# Reshaping a minibinder against a peptidase C39-like domain

A lone cysteine sits among the loops and short side chains of this binding site, on a peptidase C39-like domain-containing protein from Bacillota.

Target sequence: MKYINQLEHRDIPYEHNLDHGGVPEEKRNVAAAGCGPSCLCMMVDALTLSTYELTDCLKLSNEVGANREIGTSLKILGPVVAEKFNLNYGETSDLNELKAHLAKGGLAIANSGGGREGYTGVFTHGGHYILVVSADDNEACILDPSYKEGKYEEPGRDGKARAVDGFVYCSLKVLAEDCANRTPSYYLFSRKH

Starting 63-residue minibinder: SEEFKKKVEEEMAKAKTFEEAQVAFEKLNKEYLELTGIDRSPLGGLSEDDLETLKYVVKNILS

In silico complex, binder last:
């Protein structure tokens, strides 16, 4: 399975096609804002026989106006990529719908909002996308494009997620809590047929 | 509204850490959504915590 770690690609520009002001130039790159395109490229690799190059996904994001102030709008880019690769696209915030989708061999990109009053974000403090590859009744298997050693041992995160052999595992409850302040919480992708 | 914009500026000025600014943003965005019907939640967010970037972006998107 293809893995893209966005933190290895600070040298790849990801400039806004909209001027929003306030976002410094050093944050206009894949390392700072590339989680959406990274997850989409990993998803396409997993669900198709195609290779979707990260730079092609960044170009498409800019062309369709999905590259925003603080990251990528998967609400805009997700359905465009799904159509490009002849995939089903859906959105849900219902954990039971997510579980059913994954059980049928679909993938999801989780829209983690993370931190808020009384809650310390596990995958992010302020917003992030992660690829949900599979789940059983209790636990999700995840590719996190911003993984680095120690990420899940930060204060308030300990015991909630673990990295094993390039995958990240957390309970479905933890995943749902991390995404609870975002709508939709999950972007759904699957093969037609 | 001008009153809400001033509230955003005041709350961002009070925040001294990324976590404080994020907590304030989530509250302000909830109010913004109730007032306007528009959800300004970060679209994928920044993968790196940067207090001043968050403050600038919040003030721009909730104004």

All structures and binding outcomes here are computed, and none has experimental support. Each design changes the incumbent, the best binder so far, and is compared with it.

## P42M/S47F

In the binder's loop, P42 rests against target I70 and R182, while S47 hydrogen-bonds to target Q6 and the A32 backbone. If P42M/S47F is made, the binder is predicted to bind better, and this becomes the incumbent. M42 keeps I70 and adds a backbone hydrogen bond to R182, whereas F47 finds no stable partner. Replacing proline may free the backbone, but neither change is isolated.

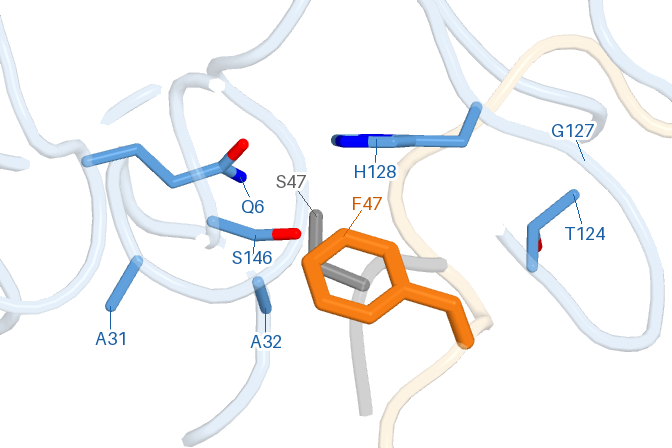
S47F near target Q6, A32 and H128, with the old side chain gray, the new one orange and target residues blue. Each close-up shows one of several predicted models, with close polar atoms joined by dashes; the discussion ignores those that don't recur across predictions.

## G45F

Binder G45, in the same loop, only grazes target A32, C35 and G127. If you make G45F, predicted binding goes up, and the change is kept. The ring packs against target V23, K27, A32, A33, I70 and G71, and the backbone bonds to G127. Phenylalanine probably fills a largely nonpolar hollow that glycine leaves empty.

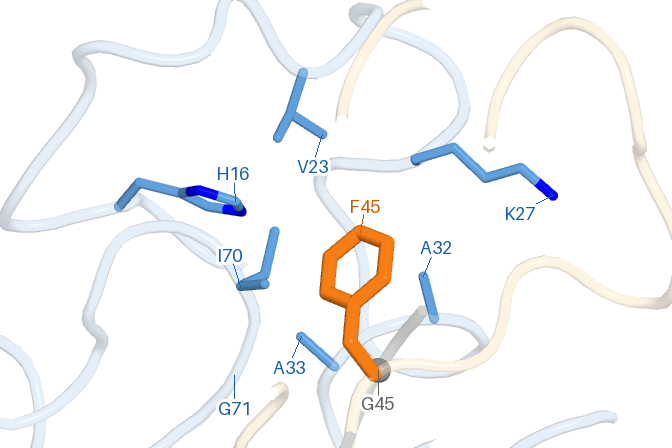
G45F with target V23, A32, A33 and I70.

## S41W

Binder loop residue S41 lightly brushes target I70 and R182. S41W is a large setback for predicted binding. No reliable bound arrangement emerges, perhaps because this spot lacks room for tryptophan.

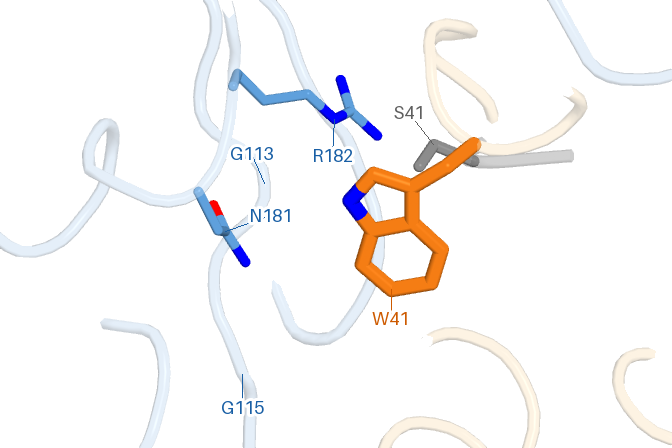
S41W beside target G115, N181 and R182.

## F47S/E48Y

In the incumbent, loop residue F47 makes a backbone hydrogen bond to target K27, and E48 forms a salt bridge with target R10. When introduced, F47S/E48Y severely impairs predicted binding. The model cannot place the binder with confidence. Losing the charge pair is a plausible cause, though F47S may contribute.

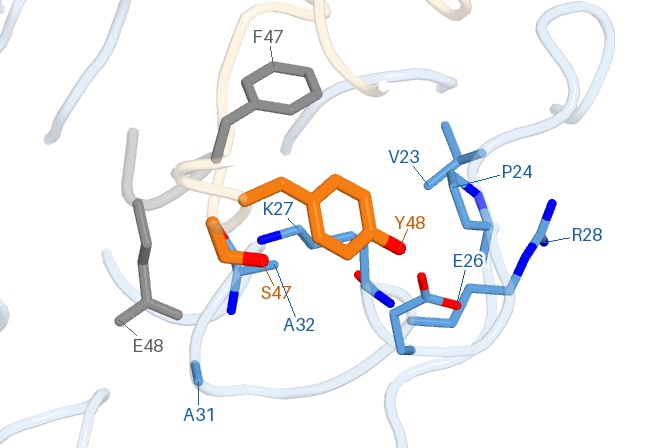
F47S/E48Y laid onto the earlier design's pose, near target K27, R28 and A31.

## L43Y

The binder's L43 lies against target R68, G71, T72 and S73, with backbone hydrogen bonds to I70, T72 and Y129. With L43Y, the binder is expected to bind worse. Tyrosine packs instead on target I70, Y129 and R182. The T72 bond disappears, as does binder F45's bond to G127, suggesting that the ring displaces the loop.

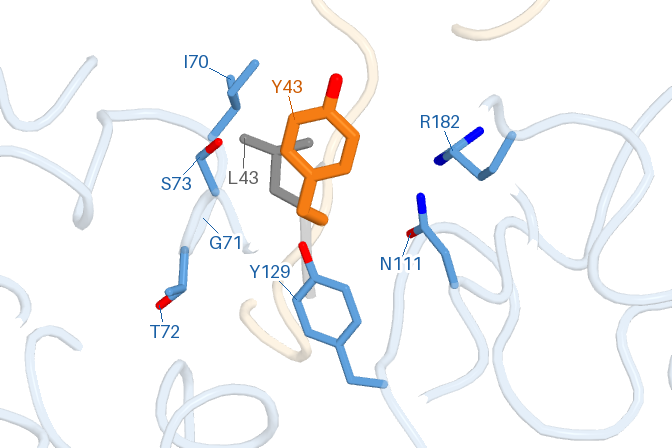
L43Y among target I70, T72, Y129 and R182.

## T53W

T53, in the binder's third helix, touches target P24 and K27. Make T53W and predicted binding drops sharply. No convincing complex forms in the model; the bulky indole may keep the helix from settling against the target.

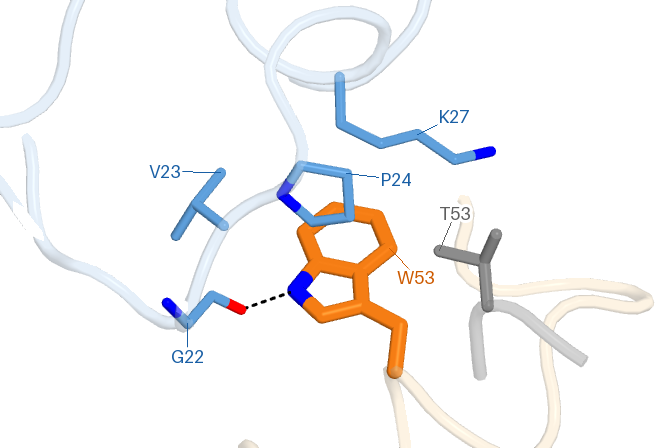
T53W facing target P24 and K27.

## L46F/I61H

Binder loop residue L46 contacts target Q6, A32 and H128 and bonds to the A32 backbone; I61, in the third helix, meets target E69 and I70. L46F/I61H is a major setback for computed binding. With no trustworthy placement to inspect, either ring could be responsible.

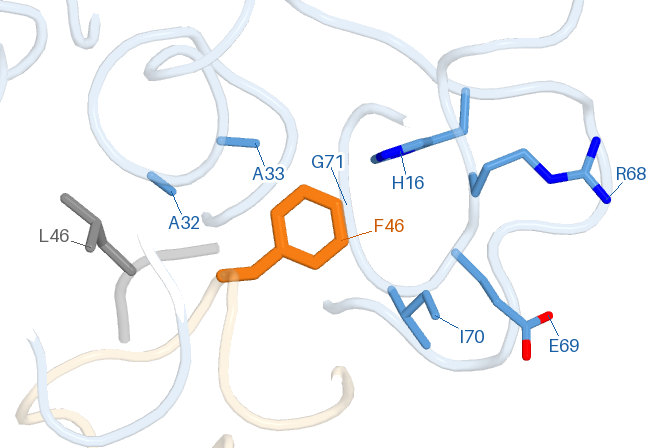
L46F with target H16, A32, A33 and I70.

## F18Y/Q22N

In the binder's second helix, F18 and Q22 both lean on target H125, and Q22 also reaches G126. F18Y/Q22N improves predicted binding and joins the incumbent. Both new residues still touch H125, and N22 loses G126, so the contacts do not explain the gain.

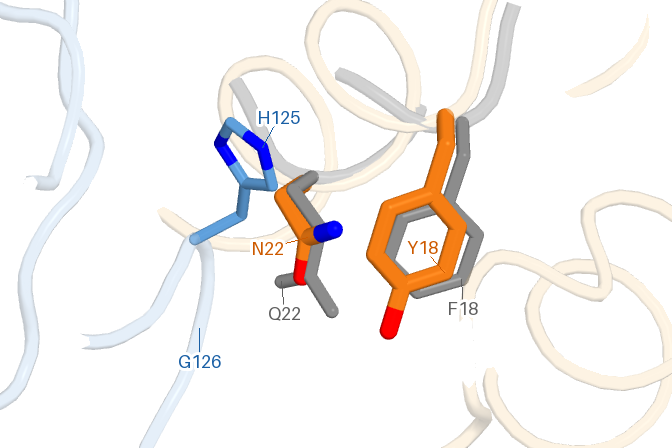
F18Y/Q22N beside target H125 and G126.

## R40V/V57I

Binder loop residue R40 forms a salt bridge with target E69, while V57, in the third helix, skims target G22, V23, P24 and I70. If R40V/V57I is made, modelled binding is far worse. I57 packs on target V23, but V40 scarcely reaches I70. The lost salt bridge is a likely cost, although the changes are not separated.

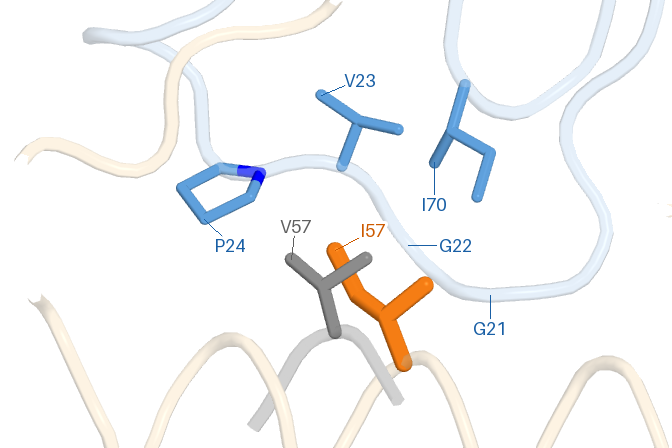
V57I near target V23, P24 and I70.

## R40F/L46D

Binder R40 pairs with target E69, and L46 sits against target Q6, A32 and H128. If you make R40F/L46D, predicted binding falls steeply. F40 packs on target I70, D46 only brushes A32, T124 and G127, and binder M42 loses its hold on I70 and R182. The E69 bridge is again missing, but this design alone cannot assign blame.

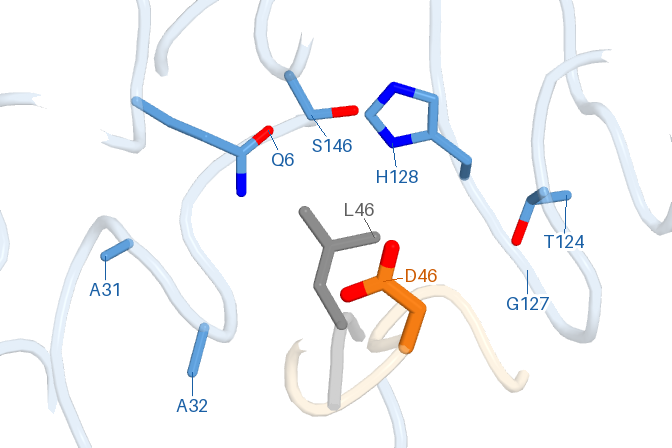
L46D with target Q6, A32, T124 and G127.

## L46M/E48D

The incumbent's L46 packs on target Q6, A32 and H128, and its E48 pairs with target R10. L46M/E48D is a setback for predicted binding. M46 keeps the A32 backbone bond and touches H128 and S146, while D48 bridges both R10 and K27 on the target. These reasonable-looking contacts leave the decline unexplained.

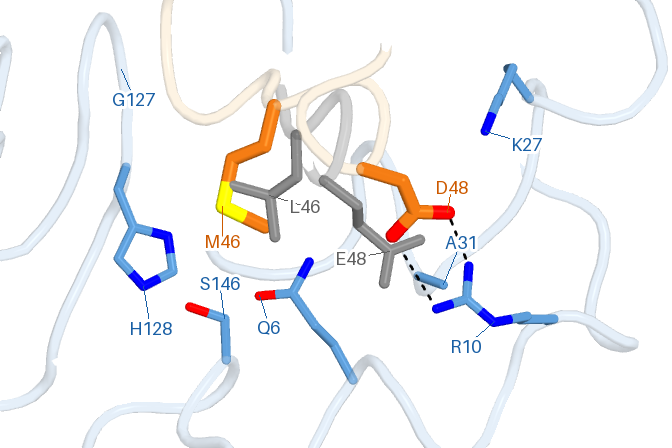
L46M/E48D among target R10, K27, H128 and S146.

## M42F/L43A

Binder M42 contacts target I70 and R182, and L43 lies along target R68, G71, T72 and S73. When introduced, M42F/L43A impairs predicted binding. F42 preserves methionine's contacts, and A43 keeps backbone bonds to I70 and T72 but packs only on G71. Lost leucine packing may be the cost, though M42F cannot be excluded.

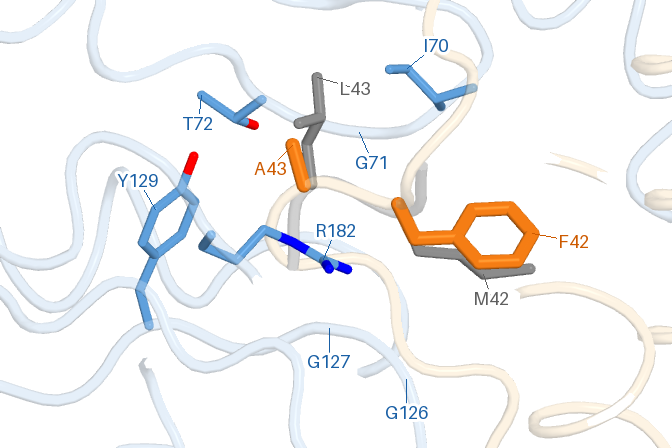
M42F/L43A near target I70, G71, T72 and R182.

## L46D

Binder L46 still touches target Q6, A32 and H128. With L46D alone, the binder is predicted to bind better, and the change is kept. D46 hydrogen-bonds to target T124, packs on G126 and bonds backbone to backbone with G127. A short polar residue seems to suit this target loop. The same change accompanied R40F on the same incumbent, so that design's decline now points to replacing R40.

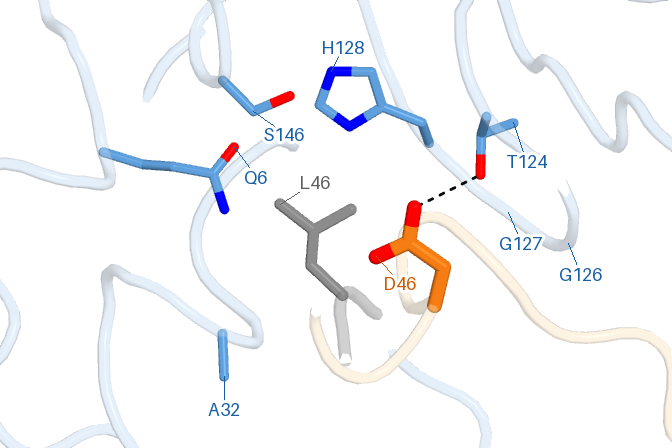
L46D beside target T124, G126 and G127.

## V23Y/D50E

Binder V23, in the second helix, rests on target R116 and E117, and loop residue D50 touches target K27. Make V23Y/D50E and predicted binding goes far down. The binder finds no dependable position. Both side chains grow, so crowding at either is possible.

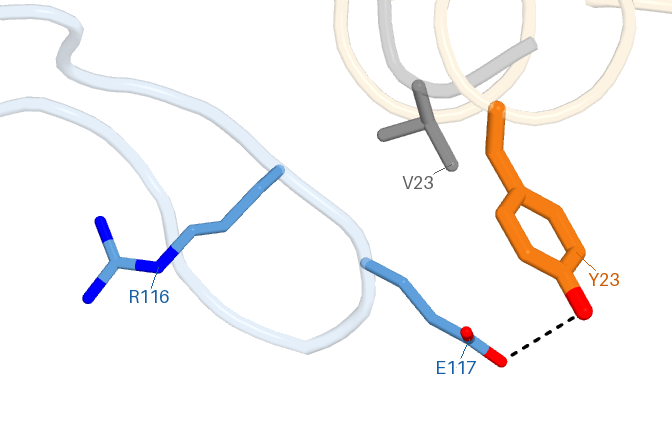
V23Y next to target R116 and E117.

## G44N

Binder loop residue G44 lies just within reach of target A33, C35, G127, H128 and Y129. G44N is a severe setback for predicted binding. Asparagine hydrogen-bonds to target N111, bonds to the I70 backbone and packs on G127 and Y129, yet binder R40 loses its packing on E69 and M42 its bond to R182. The loop may need glycine's small size or flexibility here.

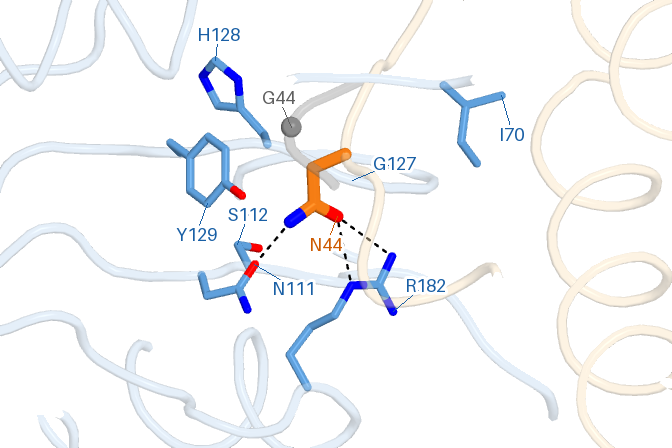
G44N among target I70, N111, G127 and Y129.

## E26Q/V57H

Binder E26, in the second helix, forms a salt bridge with target R182, and V57 packs on target V23. E26Q/V57H greatly impairs predicted binding. No credible complex is obtained. Removing the charge or putting histidine against a nonpolar patch could each account for this.

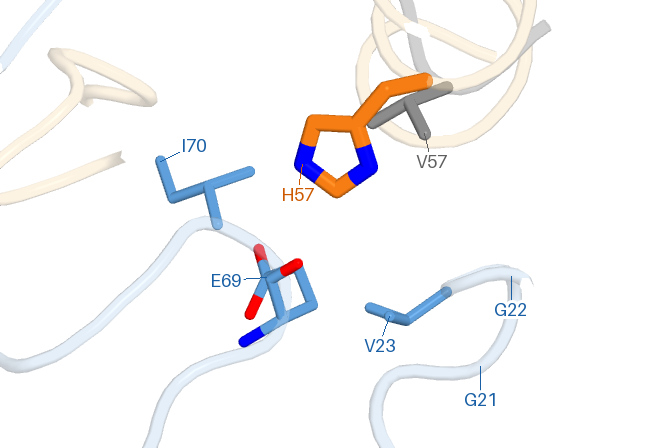
V57H near target G22, V23 and I70.

## The resulting binder

The best design carries F18Y/Q22N/P42M/G45F/L46D/S47F. It is predicted to bind far better than the start, with a confidently modelled interface.

Final sequence: SEEFKKKVEEEMAKAKTYEEANVAFEKLNKEYLELTGIDRSMLGFDFEDDLETLKYVVKNILS

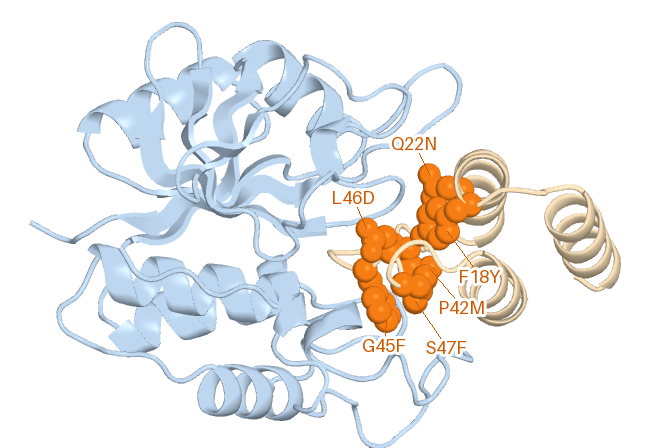
The final complex, with the target pale blue, the binder pale orange and side chains that differ from the start as orange spheres.

## What this target wants

The predictions favor a binder whose loop carries the interface. The clearest preferences are phenylalanine at 45, in the hollow lined by target V23, A32, A33 and I70, and aspartate at 46, bonded to target T124 and G127. Around them, the favored loop keeps serine at 41, glycine at 44 and leucine at 43, whose backbone bonds to target I70 and T72.

Charge pairs surround this core: binder R40 with target E69, E48 with target R10 and K27, and E26 with target R182. The evidence is strongest for R40, as the other two change only alongside a second residue. Binder Y18 and N22 at target H125, and M42 and F47 in the loop, are likewise supported only as pairs.

The predictions argue against tryptophan at binder positions 41 and 53, tyrosine at 43, asparagine at 44 and hydrophobic replacements at 40. More tentatively, they favor keeping the compact valines at 23 and 57. Added bulk helps most clearly at 45, where the target appears to have room for it.